The target is a bacterial DUF433 domain-containing protein.

Target sequence: MTLLDRITVNPLQCGGRPCIRGMRIRVSDVLDLLGAGVEVDEILSDYPDLEREDIHAALLWASRYVNHPRLSA

Starting antibody Fv, numbered sequentially along each chain: VH: QVQLVQSGAEVKKPGASVKVSCKAFGYTYANYLIHWVRQAPGQGLEWVGWILHSSGITKYAQKFQGRVTMTRDTSISTAYMELSRLRSDDTAVYYCARFEIIGEKKWLAVWGQGTMVTVSS VL: DIQMTQSPSSVSASVGDRVTIACRASQDIGSYLNWYQQRPGKAPQLLIYAADILHSGVPSRFSGSGSGTDFTLTINSLQPEDFATYYCQQYVLGKWTFGGGTKLEIK

Co-folded model of the target and the binder:
């Protein structure tokens, strides 16, 4: 399984937004924490069900998504 | 420049709740933390917790778990701290603060003016 | 939780003096330590972060040192505006704990 298999999109969960392994934690939640300066080790301590690979998966997913030529405003 | 402006002083009876607001002004992005810190009269500083403005994710000090709720309204750039089941030792000035790493070895460190909450019978 | 012990609780000094304030953590906090200055009736202000880095705009007469469990704030050549209360604060894993404070008074 690839790292990106950790990202789930389910219309019946998280409002269809990308989430971590079917959890209620969204990719955007992880990105917002990191952007606010919360360190990876703090995130993993606060959310013990998260794994370090989930952080990497969220970053990789976001990286691929922002490479599209047009982004919504 | 970033500025934090808090709601006015409150007087409450034991057992009541209080909700303090903290409005952010200036050039800001939504993914910032608002910390809450309190200070009883003549005493030191005590961390209450933080809220991430963009998502509403919170972290509370263990002492306040179950009594504090932090929320925010992104449309008006305002954070809130609500403390329930008040007791006399909750009498304090409550500060909001924004700390953010804004560059290599550079921190943004801004405090609100403080909100006095008095709990008395 | 990590306990922060500050000493002394108060100090009397004169303008021009050198003052040293100590802070001890109950466990190793690396360099995850801040120092704050609080003047009467005002919110605290950040002086030093990461144990020894001066916050923007802080005069060079302030300095911090230490790592692990033992930390020191030093004020060289005390000025009238330096008479205030000083707090240390640890921030390991985003959980803040403050020291009890040191009140610096004019002699």
């Amino acid at each position: 399984m690839t790292l990106l298999d950790r990202i789930t999109v389910n219309p019946l969960q998280c409002g269809g937004r990308p989430c971590i392994r079917g959890m209620r934690i969204r990719v955007s939640d992880v990105l917002d924490l990191l952007g606010a300066g919360v360190e990876v080790d703090e995130i993993l301590s606060d959310y013990p069900d998260l794994e370090r690979e989930d952080i990497h998966a969220a970053l990789l997913w976001a990286s691929r998504y922002v490479n599209h030529p047009r982004l919504s405003a | 420049q970033v500025q934090l402006v808090q709601s006015g002083a409150e007087v409450k009876k034991p057992g009541a709740s209080v909700k303090v607001s903290c409005k952010a002004f200036g050039y800001t992005y939504a993914n910032y933390l608002i910390h809450w810190v309190r200070q009883a009269p003549g005493q030191g500083l005590e961390w209450v917790g933080w809220i991430l403005h963009s998502s509403g994710i919170t972290k509370y000090a263990q002492k306040f778990q179950g009594r504090v709720t932090m929320t925010r309204d992104t449309s008006i750039s305002t954070a809130y701290m609500e403390l329930s089941r008040l007791r006399s030792d909750d009498t304090a000035v409550y500060y909001c603060a924004r700390f953010e790493i804004i560059g290599e070895k550079k921190w943004l460190a801004v405090w609100g003016q403080g909100t006095m909450v008095t709990v008395s019978s | 939780d990590i306990q922060m012990t500050q000493s002394p609780s108060s100090v009397s000094a004169s303008v021009g003096d050198r003052v040293t304030i100590a802070c001890r953590a109950s466990q190793d906090i690396g360099s995850y330590l801040n120092w704050y200055q609080q003047r009467p009736g005002k919110a605290p202000q950040l002086l030093i972060y990461a144990a020894d880095i001066l916050h923007s705009g802080v005069p060079s007469r302030f300095s911090g040192s230490g790592s692990g469990t033992d930390f020191t704030l030093t004020i060289n050549s005390l000025q009238p505006e330096d008479f205030a209360t000083y707090y240390c604060q640890q921030y390991v894993l985003g959980k803040w704990t403050f020291g009890g404070g040191t009140k610096l008074e004019i002699k």

All structures and binding outcomes here were computed, and none was measured in a lab.

## Light G94K

Light G94 only grazed target E42. Lysine there made a poorer predicted binder than the parent, meaning the best design so far (here, the start). The mutant could not be placed reliably on the target. Lysine should complement a glutamate, so the trouble may have been its bulk or the loss of glycine's flexibility.

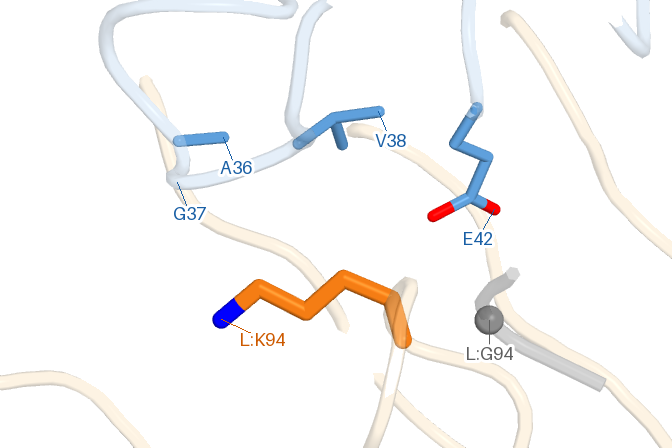
Light G94K near target A36, G37, V38 and E42, with the old side chain gray, the new one orange and target residues blue. Dashes in these pictures mark polar contacts in a single prediction; the text follows the consensus of the predictions, so the two can differ.

## Heavy S55T + light L93I

Heavy S55 brushed target D29 and D32, while light L93 lay against target D41, E42 and S45. Computed binding went down, and no dependable pose emerged. Both new side chains branch next to the backbone, which may have strained their loops, but neither can be blamed alone.

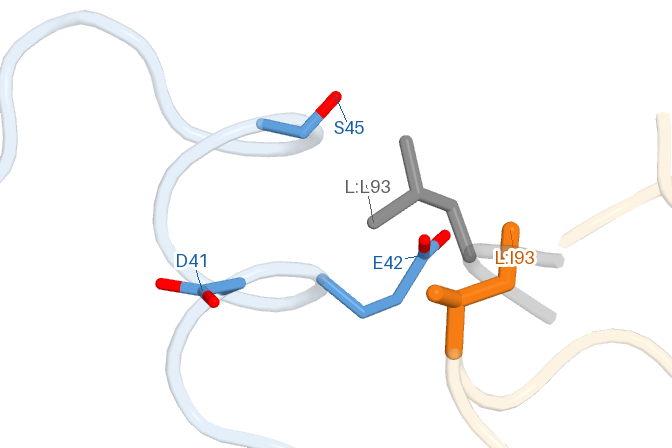
Light L93I beside target D41, E42 and S45.

## Heavy N31V + heavy S54G

Heavy N31 skimmed target D32, G35 and A36, and heavy S54 hydrogen-bonded to D32. The pair was predicted to be tolerated, with no real gain, and was not kept. Valine rested against target D32 while glycine hardly reached it, so added packing may have offset the lost bond.

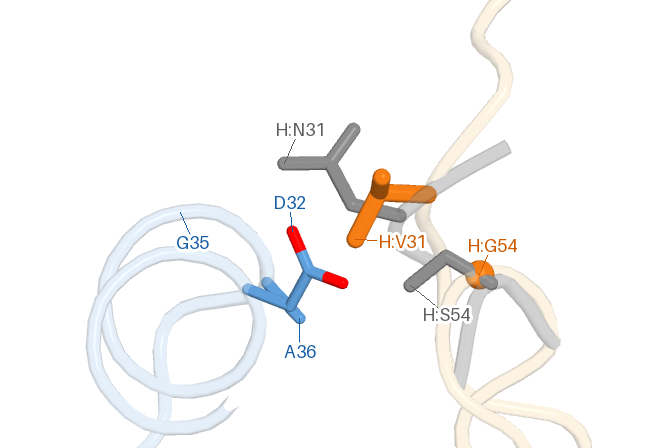
Heavy N31V + heavy S54G with target D32, G35 and A36.

## Heavy L52S

Heavy L52, in CDR-H2, packed against target D32 and L33. With serine, the antibody was less likely to bind, by the model. Its placement was uncertain, but a small polar residue would probably leave the target's leucine poorly covered.

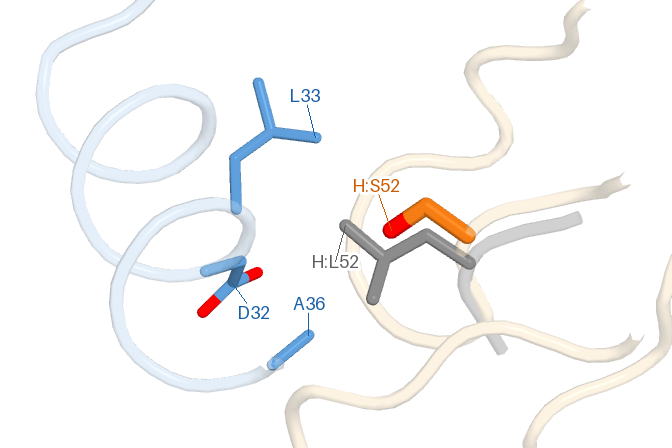
Heavy L52S laid onto the parent's pose, near target D32, L33 and A36.

## Light K95R

Light K95, in CDR-L3, had no consistent contact with the target. Computed binding went up sharply, and this mutant became the parent. Arginine had no steady partner at this stage either, although heavy N31 gained packing with target A36, and heavy K59 with target D46. An indirect effect on loop shape is possible, but the contacts do not explain so large a gain.

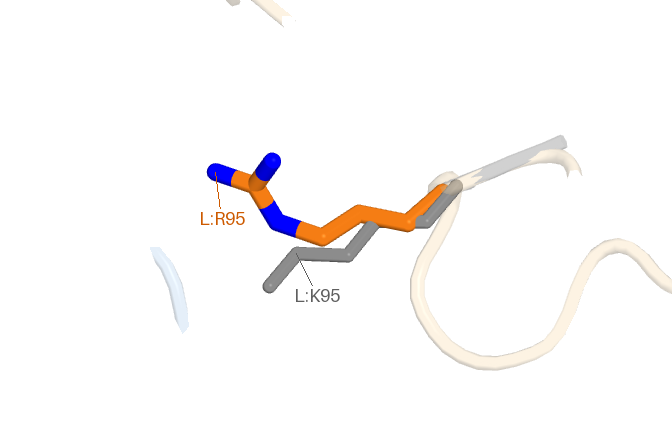
Light K95R, with no target residue near enough to draw.

## Heavy I57K

Heavy I57, in CDR-H2, sat against target D29 and L33. Lysine was predicted to be severely damaging and gave no trustworthy pose. Despite the nearby aspartate, this position probably serves to cover the target's leucine, where burying a charge would be costly.

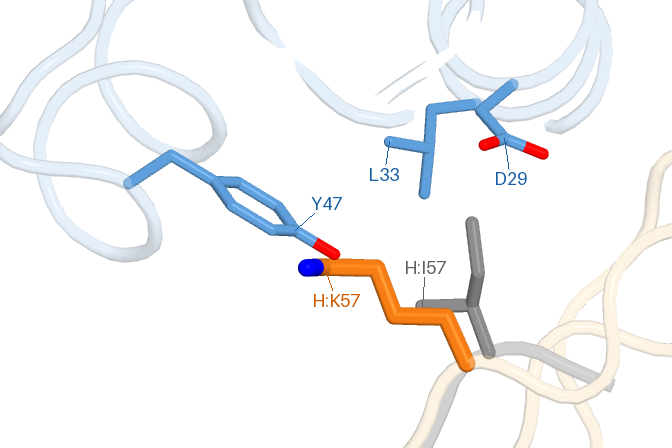
Heavy I57K overlaid on the parent's pose, with target D29, L33 and Y47.

## Light L93H

Light L93 leaned on target D41, E42 and S45, all helical residues. Histidine made a much poorer predicted binder, whose contacts could not be assigned with confidence. A rigid polar ring may fit this surface less well than leucine's hydrocarbon side chain.

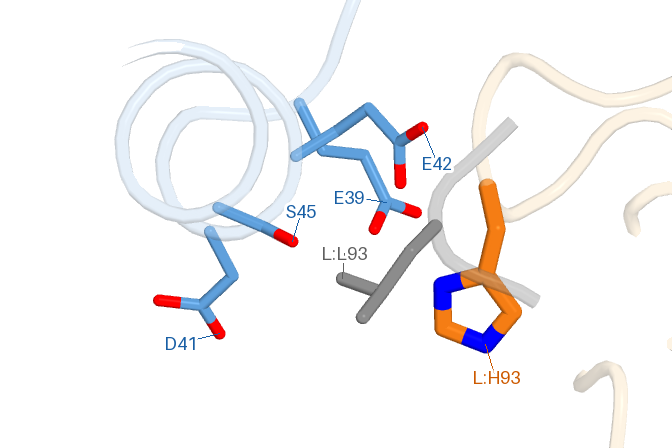
Light L93H alongside target E39, D41, E42 and S45.

## Heavy L33V + light G94N

Heavy L33, in CDR-H1, contacted target A36 and V38, and light G94 just reached target E42. Together the changes were expected to hurt badly, and the pose was unresolved. Valine may fall short of the hydrophobic patch, or asparagine may disturb the light-chain loop.

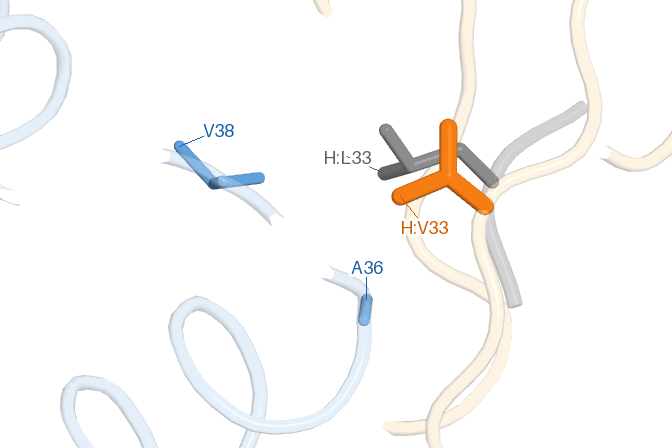
Heavy L33V facing target A36 and V38.

## Heavy L52V + heavy K59E

Heavy L52 covered target D32 and L33, while heavy K59 formed salt bridges with target E42 and D46. Computed binding fell steeply, leaving no reliable structure. A glutamate facing two acids is a likely cause, though the shorter side chain at heavy 52 could also have contributed.

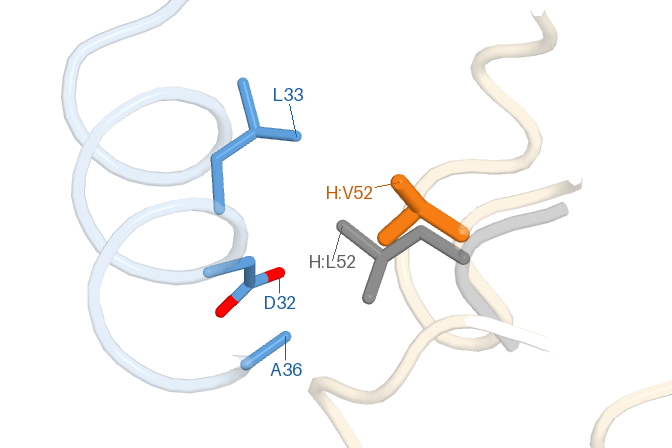
Heavy L52V superimposed on the parent's pose, by target D32, L33 and A36.

## Heavy L52Y + light G94N

Heavy L52 rested on target D32 and L33, and light G94 lay at the edge of target E42. By the model, this mutant was far less likely to bind, and it had no convincing pose. Tyrosine may be too bulky here, but light G94N also appeared in an earlier damaging pair and could account for the loss.

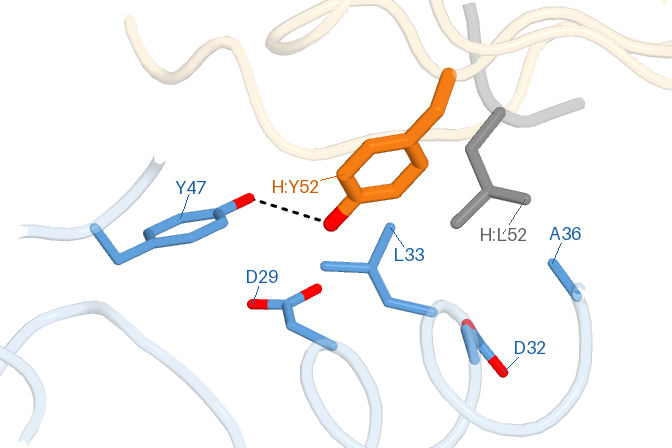
Heavy L52Y among target D29, D32, L33, A36 and Y47.

## Light Y32K

Light Y32, in CDR-L1, packed against target loop residue E39 and hydrogen-bonded to it. Lysine was predicted to be advantageous and joined light K95R in the parent. It formed a salt bridge with E39, suggesting that a positive charge suited this acidic spot better than a neutral hydroxyl.

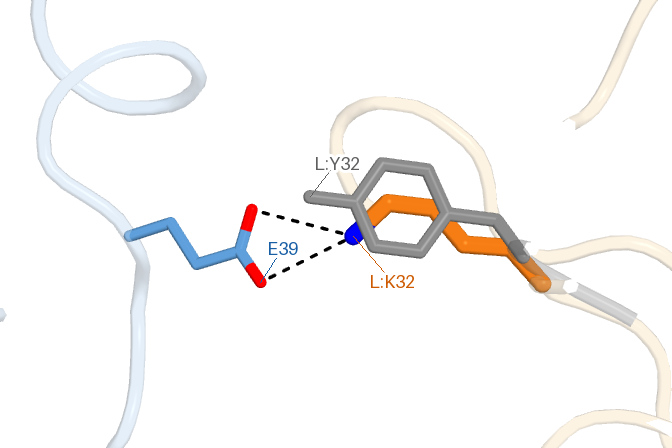
Light Y32K next to target E39.

## Heavy S55K + heavy I101F

Heavy S55 made only glancing contact with target R26, D29 and D32, and heavy I101, in CDR-H3, had no stable partner on the target. The result was a better predicted binder, and both changes were carried forward.

Lysine formed a salt bridge with target D29, hydrogen-bonded to S28 and packed against S28 and D32, though it came near the positive R26. Phenylalanine settled onto target A36 and G37, whose small size can let a ring approach the backbone. Either change could have supplied the gain.

Elsewhere, heavy W50 picked up target V38, heavy F99 picked up target G37, and heavy E104 drew near the like-charged target E39. Light K32 lost its salt bridge to target E39, and light L93 its packing with target E42.

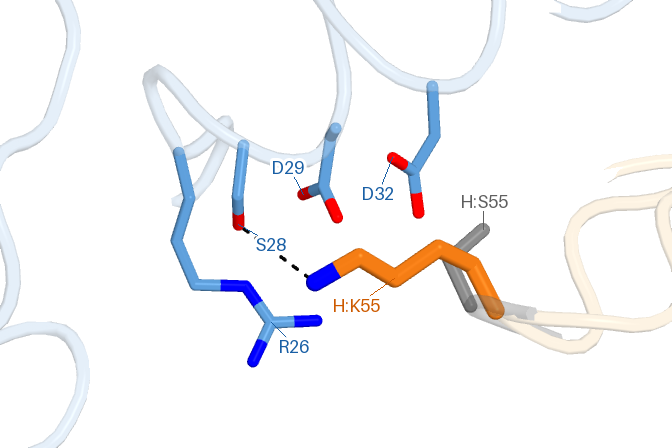
Heavy S55K with target R26, S28, D29 and D32.

## Light G94T

Light G94 still scarcely touched target E42. Threonine was expected to hurt and was not kept. Yet it packed against target V38 and E42, hydrogen-bonded to E42, and restored the contact between light L93 and that glutamate. These contacts do not explain the loss. As with lysine, the loop may have needed a backbone shape that glycine adopts more easily.

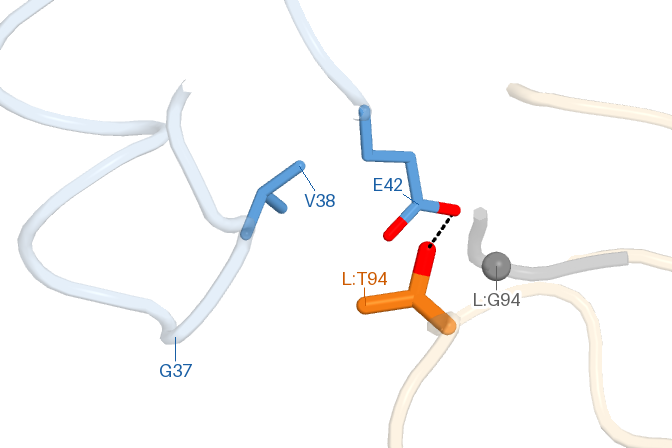
Light G94T near target G37, V38 and E42.

## Heavy K55Y

Heavy K55 engaged target S28, D29 and D32. With tyrosine, computed binding dropped a long way. The ring kept only the packing with D32, while heavy S54 lost its hydrogen bond to that aspartate, heavy L52 came off target L33 and heavy N31 off target A36. A bulky ring probably displaced its neighbors.

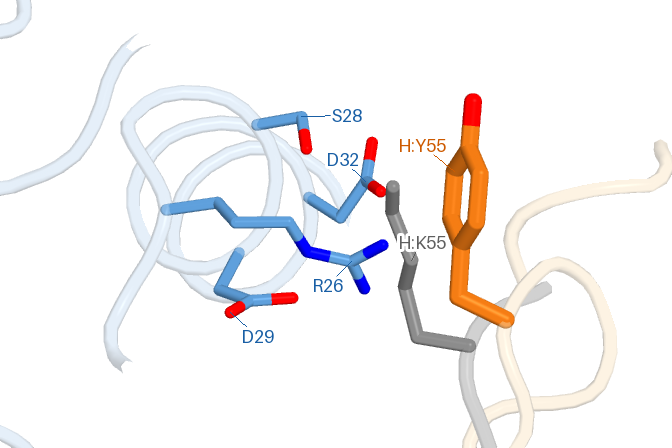
Heavy K55Y beside target R26, S28, D29 and D32.

## Heavy L52A + light L93G

Heavy L52 lay on target D32 and L33, and light L93 on target D41 and S45. Trimming both was predicted to be highly damaging. Alanine held no steady contact, and glycine merely brushed target E42. Heavy N31 also left target A36, and heavy K55 lost its salt bridge to target D29. Removing packing in two places likely loosened the wider interface.

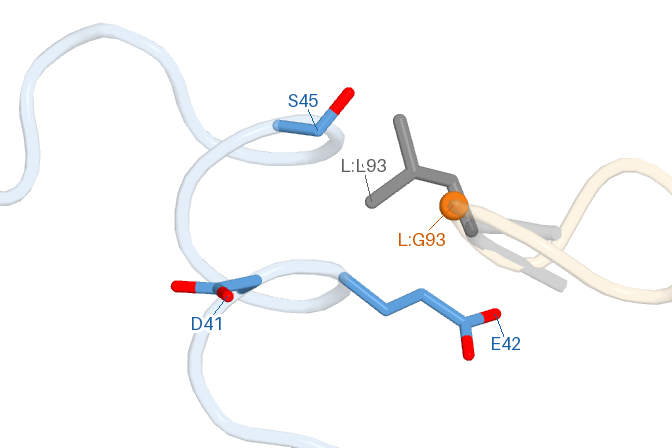
Light L93G opposite target D41, E42 and S45.

## Heavy N31D

Heavy N31, in CDR-H1, packed against target D32 and A36. Aspartate gave a poorer predicted binder and made no lasting contact. Since the two side chains are nearly the same size, repulsion from target D32 is the likely reason.

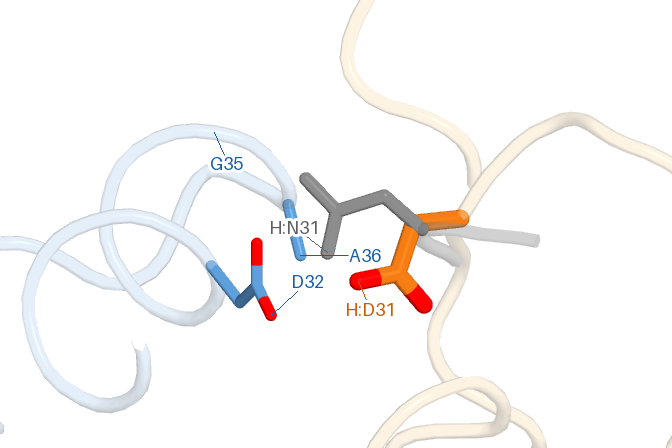
Heavy N31D near target D32, G35 and A36.

## Heavy F101M

Heavy F101 spanned target A36 and G37. Computed binding went down with methionine, which reached only G37. A flat ring seems to cover this patch better than a flexible chain does.

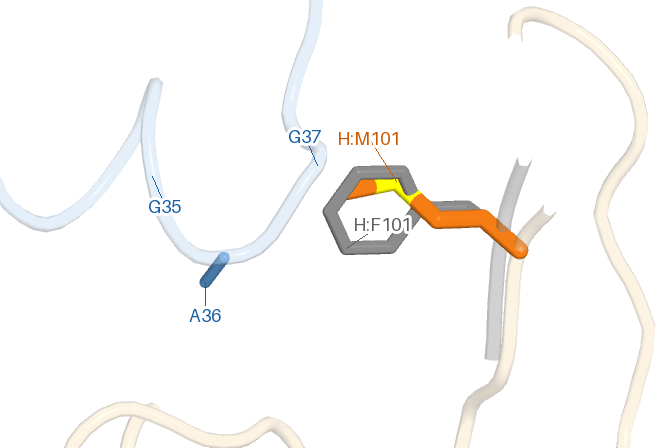
Heavy F101M with target G35, A36 and G37.

## Heavy K55N

Heavy K55 bonded to target S28 and D29 and packed against D32, close to R26. Asparagine left computed binding about level, so the parent stayed. It hydrogen-bonded to target D32, while heavy S54 lost its own bond there. The positive charge thus appeared dispensable, perhaps because repulsion from target R26 had offset the salt bridge.

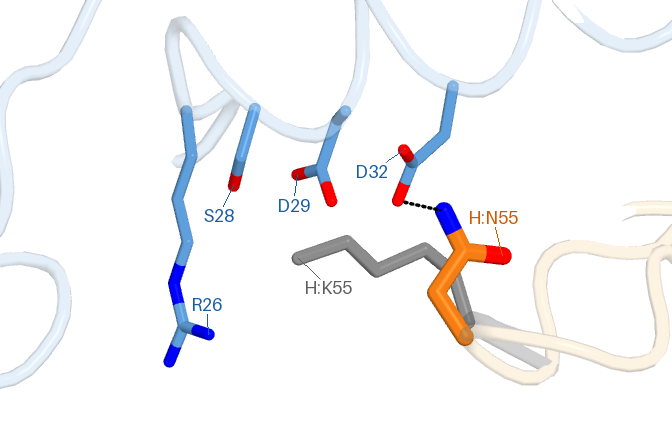
Heavy K55N among target R26, S28, D29 and D32.

## The best design and what the predictions favor

The best design carried heavy S55K + heavy I101F + light Y32K + light K95R. It was a far better predicted binder than the start, with a confidently modelled interface.

Final sequences: VH: QVQLVQSGAEVKKPGASVKVSCKAFGYTYANYLIHWVRQAPGQGLEWVGWILHSKGITKYAQKFQGRVTMTRDTSISTAYMELSRLRSDDTAVYYCARFEFIGEKKWLAVWGQGTMVTVSS VL: DIQMTQSPSSVSASVGDRVTIACRASQDIGSKLNWYQQRPGKAPQLLIYAADILHSGVPSRFSGSGSGTDFTLTINSLQPEDFATYYCQQYVLGRWTFGGGTKLEIK

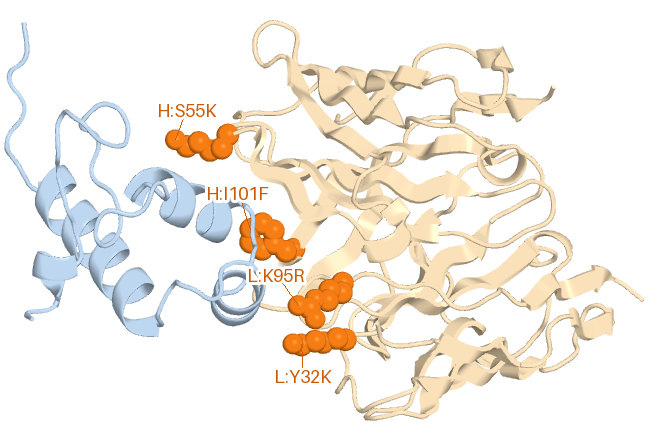
The final complex, with the target pale blue, the binder pale orange and side chains that differ from the start as orange spheres.

The predictions favor hydrophobic cover over target L33, A36, G37 and V38. Heavy L33, W50, L52, I57, F99 and F101 supplied it, with leucine preferred over serine at heavy 52, isoleucine over lysine at heavy 57, and phenylalanine over methionine at heavy 101.

Around that patch, they favor positive or hydrogen-bonding partners for the target's acids. In the final model, heavy K59 paired with target E42 and D46, heavy K106 with target E39, and heavy S54 with target D32. Heavy 55 could be lysine or asparagine. On the light chain, they favor K32, although its salt bridge did not persist, along with L93, G94 and R95, which ended up hydrogen-bonded to target S45.

They argue against new acids facing the target's acids, a charge at heavy 57, a bulky ring at heavy 55, trimming the packing leucines, and replacing light G94, even when the replacement adds contacts.